Q: A glutamate projects from a helix of adenylate kinase from Aciduliprofundum, its charge set beside a patch of hydrophobic side chains. A nanobody is modelled against this site.

The target sequence is MRVVAAGVPGVGKTSILNEVAKRSRYPIVNYGTLMFEMAQAEGLVNDRDEMRKLPVSTQRDLQRRAAEEIAKMNDVIVDTHLTIKTPAGYFPGLPKWVLDAMKPEMIVVIEASAAEIFERRKRDATRKRDFEGIEDIEEHLKVNRYTAFACSIYTGATVLILKNNEGELEKAVDRFMGALK

The starting nanobody is QVQLQESGGGLVQAGGSLRLSCAASGRLNTISAMGWFRQAPGKEREFVATVSTLVDNTVYADFVKGRFTLSRDNAKNMVYLQMNSLKPEDTAVYYCGALLMWAGSLSAEEVDYWGQGTQVTVSS

Structure prediction before any mutation:
């Protein structure tokens, strides 16, 4: 099946996906990396930072083509974002033209308490300039859930919510593995 | 599980060439990238070259660009590193690495599976 795995930054998605990758037959594809690899292979960018400088039409085309590559796979876990928080508001990480091409069958939403996410982000040396408050994190968690169900309505994909609070990694991995049948 | 076996190392004169091979076996459909890293005595293991497995995109470290060529034989599950114009500073143990989840980082810390390594020695 084609599975989307998403969560706000700091939720522990990478840790869960590392364990799932070791225990399952499912390849894990990072959506943004696939887009970057395609762009670099075509000579459109040299570095990942140049991706944002591409024309909007080129970015949209890369998004669609990456989703088409994923749709050729029978079993795949897509590491991506359901929502992107910007100063102008929330933007969908899986817009209509991506969902139409990708055809996901399950959406896994990985969550943790906003307080734990806040503390995890503070400990990350590469992310110390992030100063999103706990209330903003709580809002983003809710918007992710709303967006997951909107994608579910549109595609017919199921939604699985996994909690990854402190000490819950193995339980979350077990539930993820149980759903990959 | 993924298993990696390097071969093709040895002693060569400066300016010479070697071709390293990495044979991969196991659950290869789960690999997002494969590549070569090297470690000189007393140094950290450093990136040399990788290829993404889905789109066959290759990336090279700046210090070897133009001298080394990475290629893949998907039918044989082999990754090759053709090393030309070798210099004494290329002397190191060369490791094949495989990544389950490559997010575009060129760090050895993200490698999930390593081979045993093959020694390359370039004499003056």
């Amino acid at each position: 099946m084609r599975v989307v795995a998403a969560g706000v930054p700091g939720v522990g998605k990478t840790s869960i996906l590392n364990e799932v990758a070791k225990r399952s037959r499912y390849p894990i594809v990072n959506y943004g990396t696939l887009m970057f690899e395609m762009a670099q292979a075509e000579g459109l960018v040299n570095d990942r930072d140049e991706m944002r400088k591409l024309p909007v039409s080129t970015q949209r085309d890369l998004q669609r083509r990456a989703a088409e590559e994923i749709a050729k796979m029978n079993d795949v876990i897509v590491d991506t974002h359901l929502t992107i928080k910007t100063p102008a508001g929330y933007f969908p990480g899986l817009p209509k033209w991506v969902l139409d091409a990708m055809k996901p069958e399950m959406i896994v939403v990985i969550e943790a308490s906003a307080a734990e996410i806040f503390e995890r982000r503070k400990r990350d040396a590469t992310r110390k300039r992030d100063f999103e408050g706990i209330e903003d994190i709580e809002e983003h968690l809710k918007v992710n859930r709303y967006t997951a169900f909107a994608c579910s309505i549109y595609t017919g994909a199921t939604v699985l919510i996994l909690k990854n609070n402190e000490g819950e990694l193995e339980k979350a991995v077990d539930r993820f593995m149980g759903a990959l049948k | 599980q993924v298993q990696l076996q390097e071969s093709g190392g040895g002693l060569v004169q400066a300016g010479g060439s070697l071709r390293l091979s990495c044979a991969a076996s196991g659950r290869l459909n789960t690999i997002s990238a494969m590549g070569w890293f090297r470690q000189a005595p007393g140094k950290e293991r450093e990136f040399v070259a990788t290829v993404s497995t889905l789109v066959d995109n290759t990336v090279y470290a700046d210090f070897v660009k133009g001298r080394f060529t990475l290629s893949r034989d998907n039918a044989k599950n082999m990754v090759y590193l053709q090393m030309n114009s070798l210099k004494p500073e290329d002397t190191a143990v060369y490791y094949c690495g495989a990544l389950l989840m490559w997010a575009g980082s060129l760090s050895a810390e993200e490698v999930d599976y390593w081979g045993q390594g093959t020694q390359v020695t370039v004499s003056s």

How do the two meet?

A: All structures and binding outcomes here are predictions, with no measured affinity behind them. Numbering is sequential along each chain rather than by an antibody scheme.

The glutamate is the target's Glu37, which meets the binder's Val55 and Asn57 in CDR2 and Trp102 in CDR3. CDR1 lies against the target's Arg25, while the binder's Met101 touches Leu17, Asn18 and Ile28. Each candidate is compared with the template, the best design so far.

Q: What happens with A33R in CDR1 and G104K in CDR3?

A: Predicted affinity rises, and this candidate becomes the template. The binder's Ala33 has no steady partner, whereas arginine forms a salt bridge with the target's Glu37. Gly104 grazes the target's Thr33, and Lys104 only grazes its Arg48. The pose also shifts, moving CDR1 from Arg25 toward Ala21 and Lys22. The salt bridge is a plausible cause, but neither swap is tried alone.

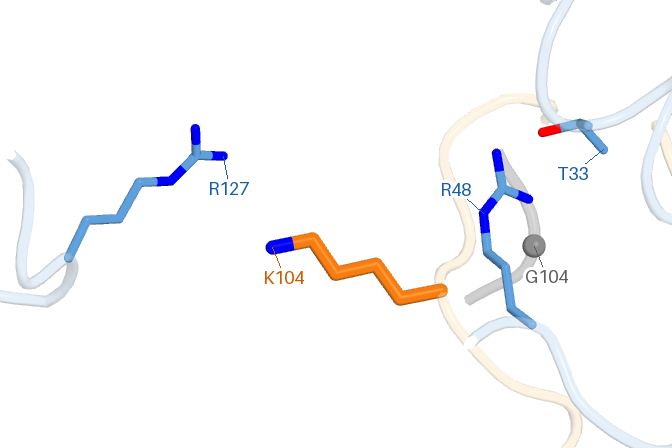
G104K near the target's Thr33, Arg48 and Arg127, with the old side chain gray, the new one orange and target residues blue, as in all close-ups. Throughout, dashed lines are the polar contacts of just the one model drawn; some don't hold up in repeat predictions, and the text doesn't count them.

Q: And V55I in CDR2?

A: The modelled interaction is about as strong as before, so valine stays. Valine rests against the target's Glu37, and the longer isoleucine also reaches Met38 and Glu69. There seems to be room for the extra carbon, but little reward.

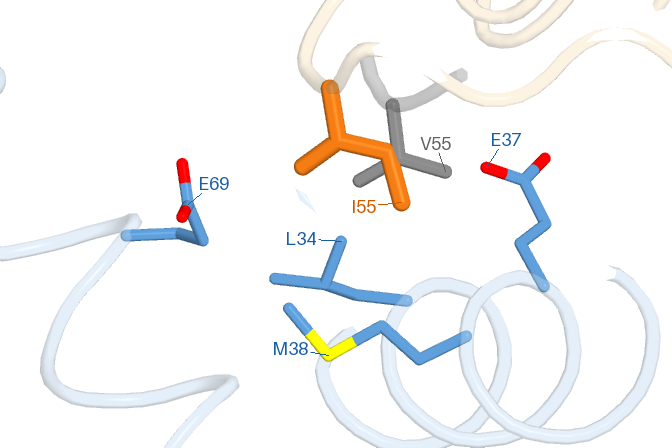
V55I with the target's Leu34, Glu37, Met38 and Glu69.

Q: How does T30S in CDR1 fare?

A: It outperforms the template in silico and is carried forward. Threonine and serine both just brush the target's Ala21 and Ile28, so the contacts don't explain the gain. Shedding a methyl group may let the loop settle more easily.

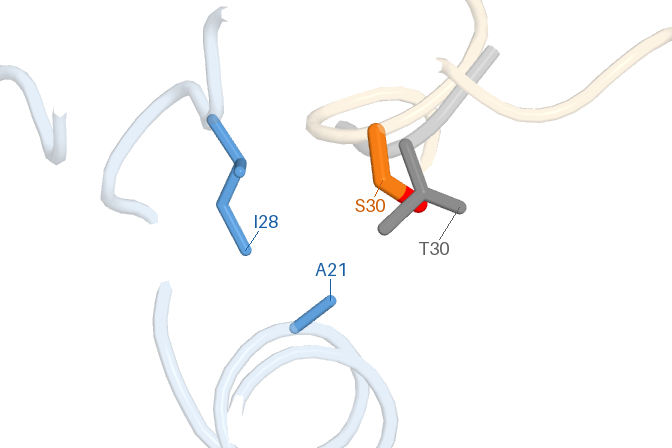
T30S beside the target's Ala21 and Ile28.

Q: What about S52T with N57L, both in CDR2?

A: Predicted affinity falls sharply, and the template stands. The binder's Ser52 hydrogen-bonds to the target's Glu37, and Asn57 to Gln40 and the Glu37 backbone. The candidate has no reliable placement, so its contacts are unknown. Leucine's side chain cannot hydrogen-bond, and threonine's methyl might crowd its hydroxyl's partner, but their effects can't be separated.

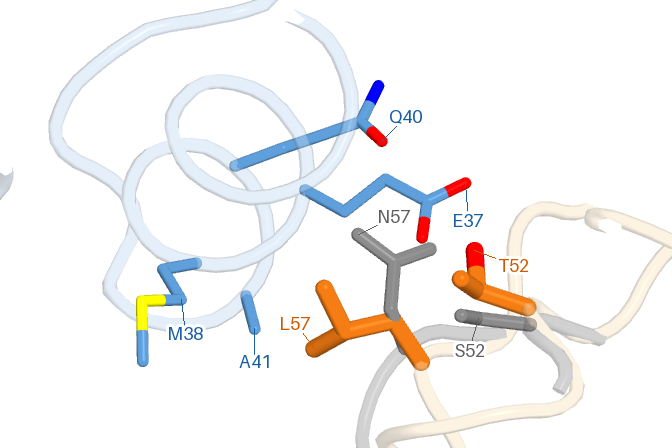
N57L and S52T laid onto the earlier design's pose, with the target's Glu37, Met38, Gln40 and Ala41.

Q: Suppose R33I in CDR1 is paired with L54F in CDR2?

A: That is expected to hurt badly, and neither is kept. In the template, Arg33 pairs with the target's Glu37 and Leu54 nestles against its Val29 and Leu34. No dependable pose emerges for the candidate. Isoleucine cannot form the salt bridge, and phenylalanine may be too bulky for the patch, so either or both could be responsible.

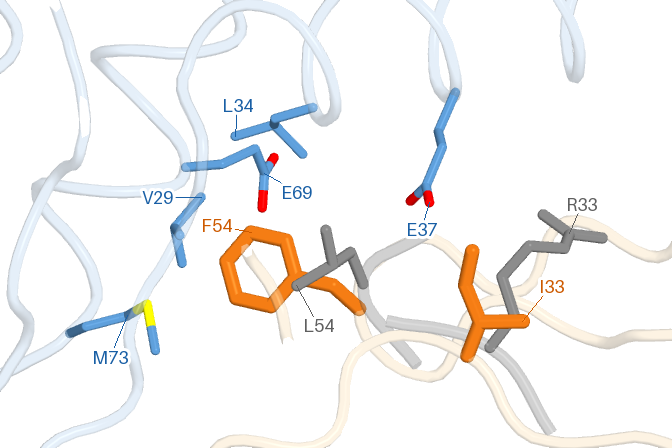
L54F and R33I with the target's Val29, Leu34, Glu37, Glu69 and Met73.

Q: What does M101V do in CDR3?

A: The modelled interaction gets stronger, making this the new template. Methionine lies along the target's strand at Ile28, Val29 and Asn30, with a backbone hydrogen bond to the target's Thr33. Valine keeps the strand contacts without that bond. A short, branched side chain may cover the same surface with less flexibility to give up.

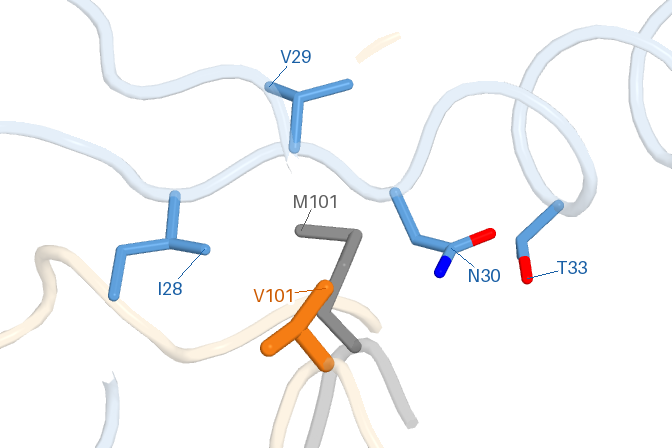
M101V with the target's Ile28, Val29, Asn30 and Thr33.

Q: Does D56N in CDR2 make a difference?

A: Predicted affinity holds roughly level, and aspartate is retained. Both residues only skim the target's Ala41, though the neighbouring Val55 gains contact with Met38. The negative charge appears dispensable when a similar polar shape replaces it.

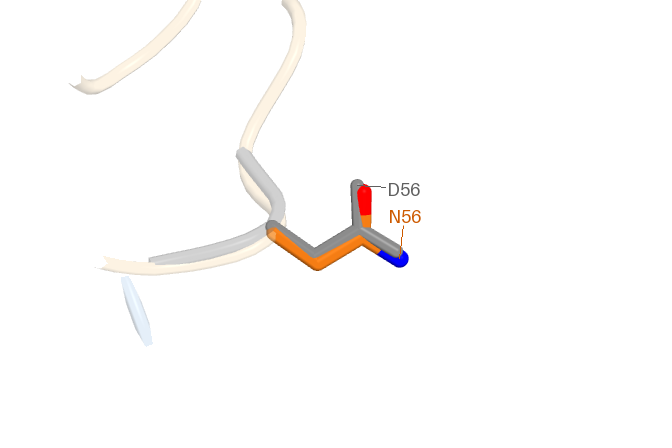
D56N, with no target residue close enough to be drawn.

Q: And S52Y, by itself?

A: It is expected to reduce affinity greatly, so serine stays. Serine hydrogen-bonds to the target's Glu37, while the tyrosine candidate cannot be placed with confidence. Tyrosine has a hydroxyl too, but at the far end of a large ring, which probably cannot fit where serine does.

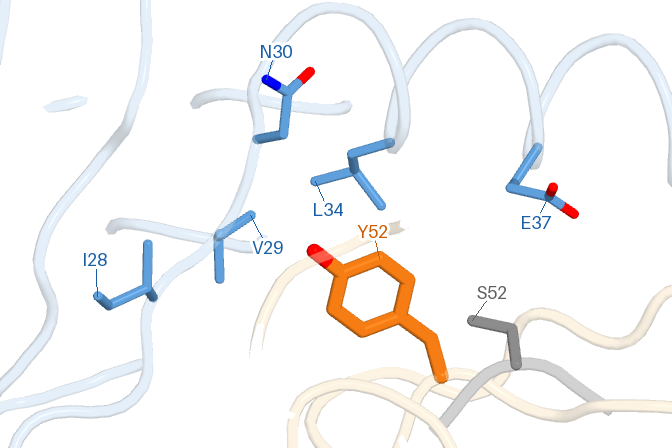
S52Y with the target's Ile28, Val29, Asn30, Leu34 and Glu37.

Q: Further along CDR2, what comes of V59D?

A: The candidate underperforms in silico by a wide margin and is set aside. Valine and aspartate each make only glancing contact with the target's Gln40, which leaves the drop unexplained. Valine may help support the binder's own structure here.

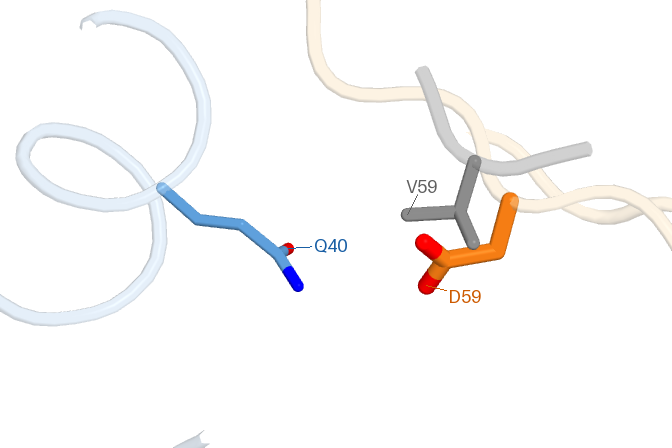
V59D beside the target's Gln40.

Q: Back in CDR1, how about S30N?

A: Predicted affinity falls, and the template keeps its serine. Asparagine presses against the target's Ala21, which serine only brushes, but the binder's Arg27 loses its packing against Lys22. Since serine also beats threonine, a larger residue here may nudge the loop out of its preferred position.

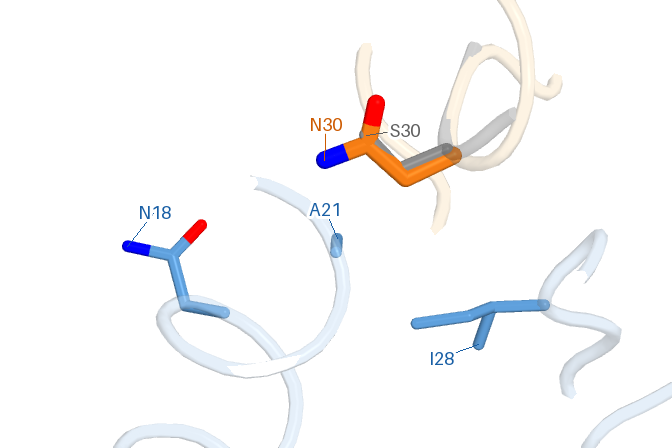
S30N with the target's Asn18, Ala21 and Ile28.

Q: What is the outcome of D56L in CDR2?

A: The modelled interaction gets much weaker, so the swap is dropped. Aspartate's faint touch on the target's Ala41 disappears, and leucine finds no steady partner, although the binder's Asn57 now leans on Ala41. Those small changes hardly account for the loss. Given that asparagine is tolerated, the loop may need a small polar residue to hold its shape.

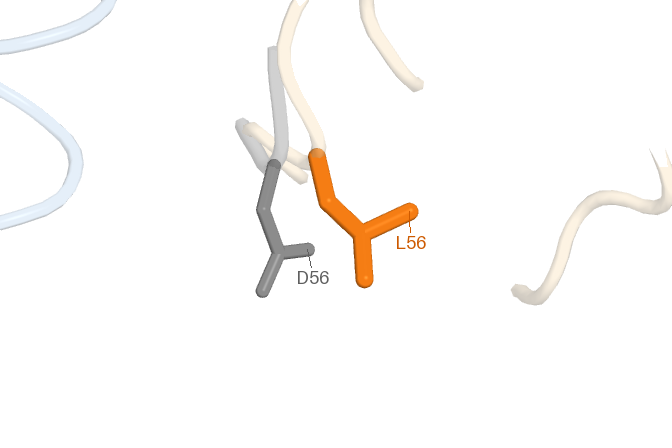
D56L, with no target residue near enough to be shown.

Q: And V59L in the same loop?

A: This is expected to hurt considerably, and valine remains. Leucine makes fuller contact with the target's Gln40 than valine does, so more contact need not mean higher predicted affinity. With both a charged and a hydrophobic replacement faring poorly, valine's compact shape, branched close to the backbone, may be what counts.

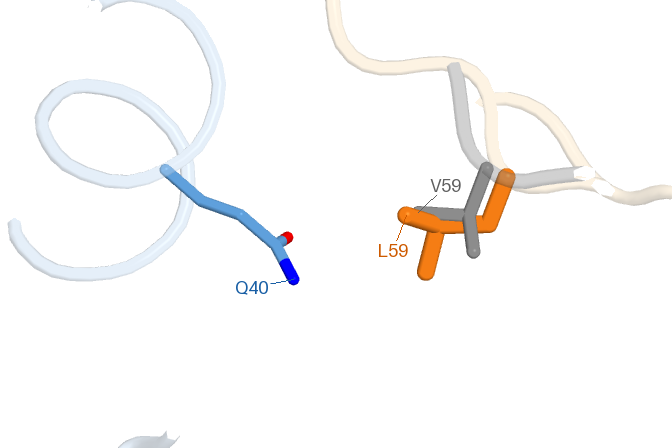
V59L next to the target's Gln40.

Q: How does R27Y in CDR1 compare?

A: It underperforms the template in silico and is not adopted. Arginine lies against the target's Lys22 and hydrogen-bonds to the backbone of Lys22 and Ser24. Tyrosine keeps the packing but loses the bonds. Arginine's flexible reach and hydrogen-bond donors probably suit the backbone carbonyls exposed where this helix ends.

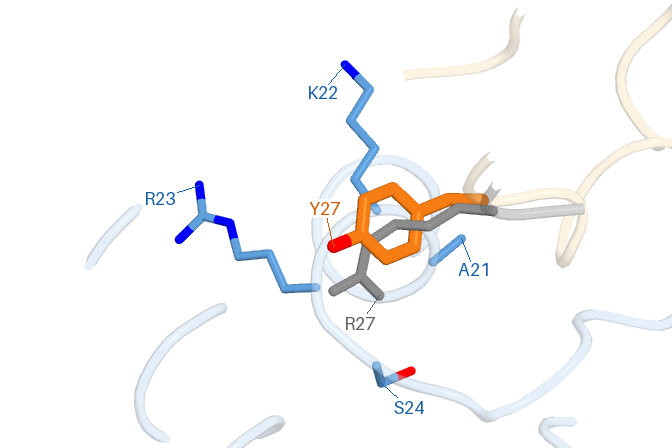
R27Y with the target's Ala21, Lys22, Arg23 and Ser24.

Q: What about W102Y in CDR3?

A: Predicted affinity falls steeply, leaving tryptophan in place. In the template it spans the target's Thr14, Leu17 and Asn18 on a helix and Ile28 on the adjacent strand. Tyrosine keeps the helix contacts but misses Ile28, suggesting that the larger double ring is needed to bridge the gap.

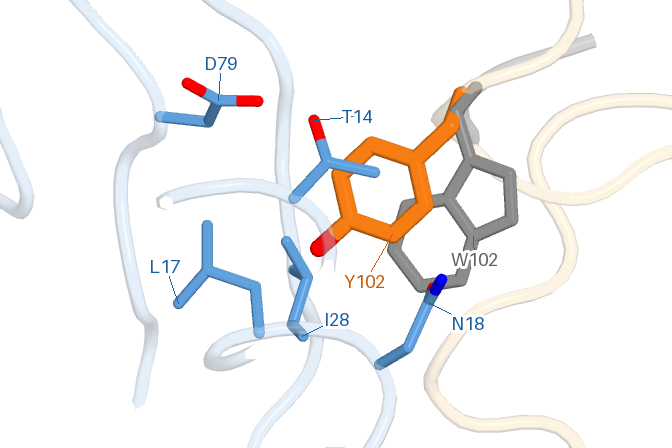
W102Y with the target's Thr14, Leu17, Asn18, Ile28 and Asp79.

Q: And S52K together with D56I in CDR2?

A: The pair is expected to reduce affinity severely, and the template is unchanged. Ser52 bonds to the target's Glu37 and Asp56 skims Ala41, but the candidate yields no trustworthy pose. Lysine could complement glutamate's charge, yet may be too long here, and isoleucine removes the polar group at position 56. Both echo earlier losses, and neither can be singled out.

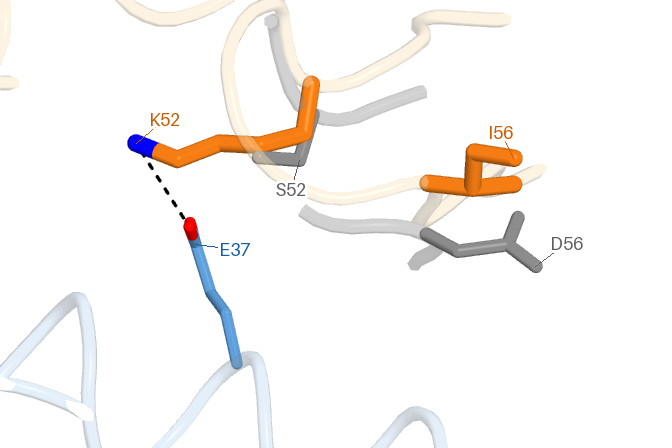
S52K and D56I with the target's Glu37.

Q: Which design comes out best overall?

A: The one carrying T30S, A33R, M101V and G104K. It far outperforms the starting nanobody in silico, and its interface is predicted with confidence.

Its sequence is QVQLQESGGGLVQAGGSLRLSCAASGRLNSISRMGWFRQAPGKEREFVATVSTLVDNTVYADFVKGRFTLSRDNAKNMVYLQMNSLKPEDTAVYYCGALLVWAKSLSAEEVDYWGQGTQVTVSS

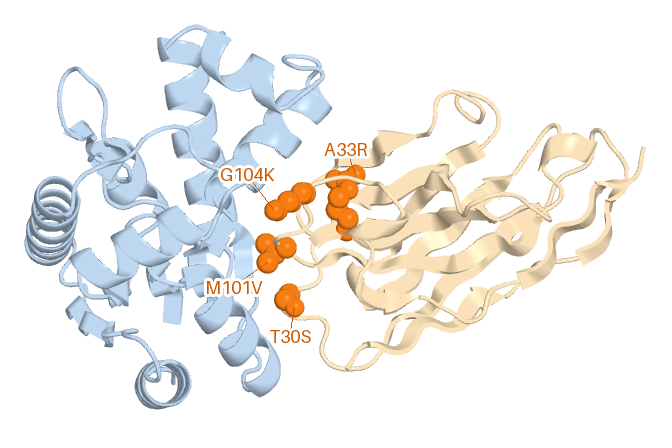
The whole final complex, with the target pale blue, the binder pale orange and side chains that differ from the start as orange spheres.

Q: So what does this target want from a binder?

A: The predictions favor surrounding the target's Glu37 with polar partners: the binder's Arg33 for a salt bridge, a small Ser52 for a hydrogen bond, and Asn57, which also bonds to Gln40. Of these, only Ser52 is changed in isolation.

Beside them, the predictions favor fitted hydrophobic side chains. The binder's Leu54 meets the target's Val29, Leu34 and Met73, and position 55 accepts valine or isoleucine. A compact Val101 lies along the target's strand, and a broad Trp102 bridges helix and strand.

In CDR1, they favor Arg27 bonding to the target's backbone, with a small serine at position 30. The binder's Asn29, never varied, also bonds to the backbone at Ala21, Ser24, Tyr26 and Ile28.

The changes expected to hurt are bulk at binder positions 30 or 52, tyrosine at 27 or 102, leucine at 56, and aspartate or leucine at 59. Positions 56 and 59 hardly meet the target, yet appear to need as much care as those that do.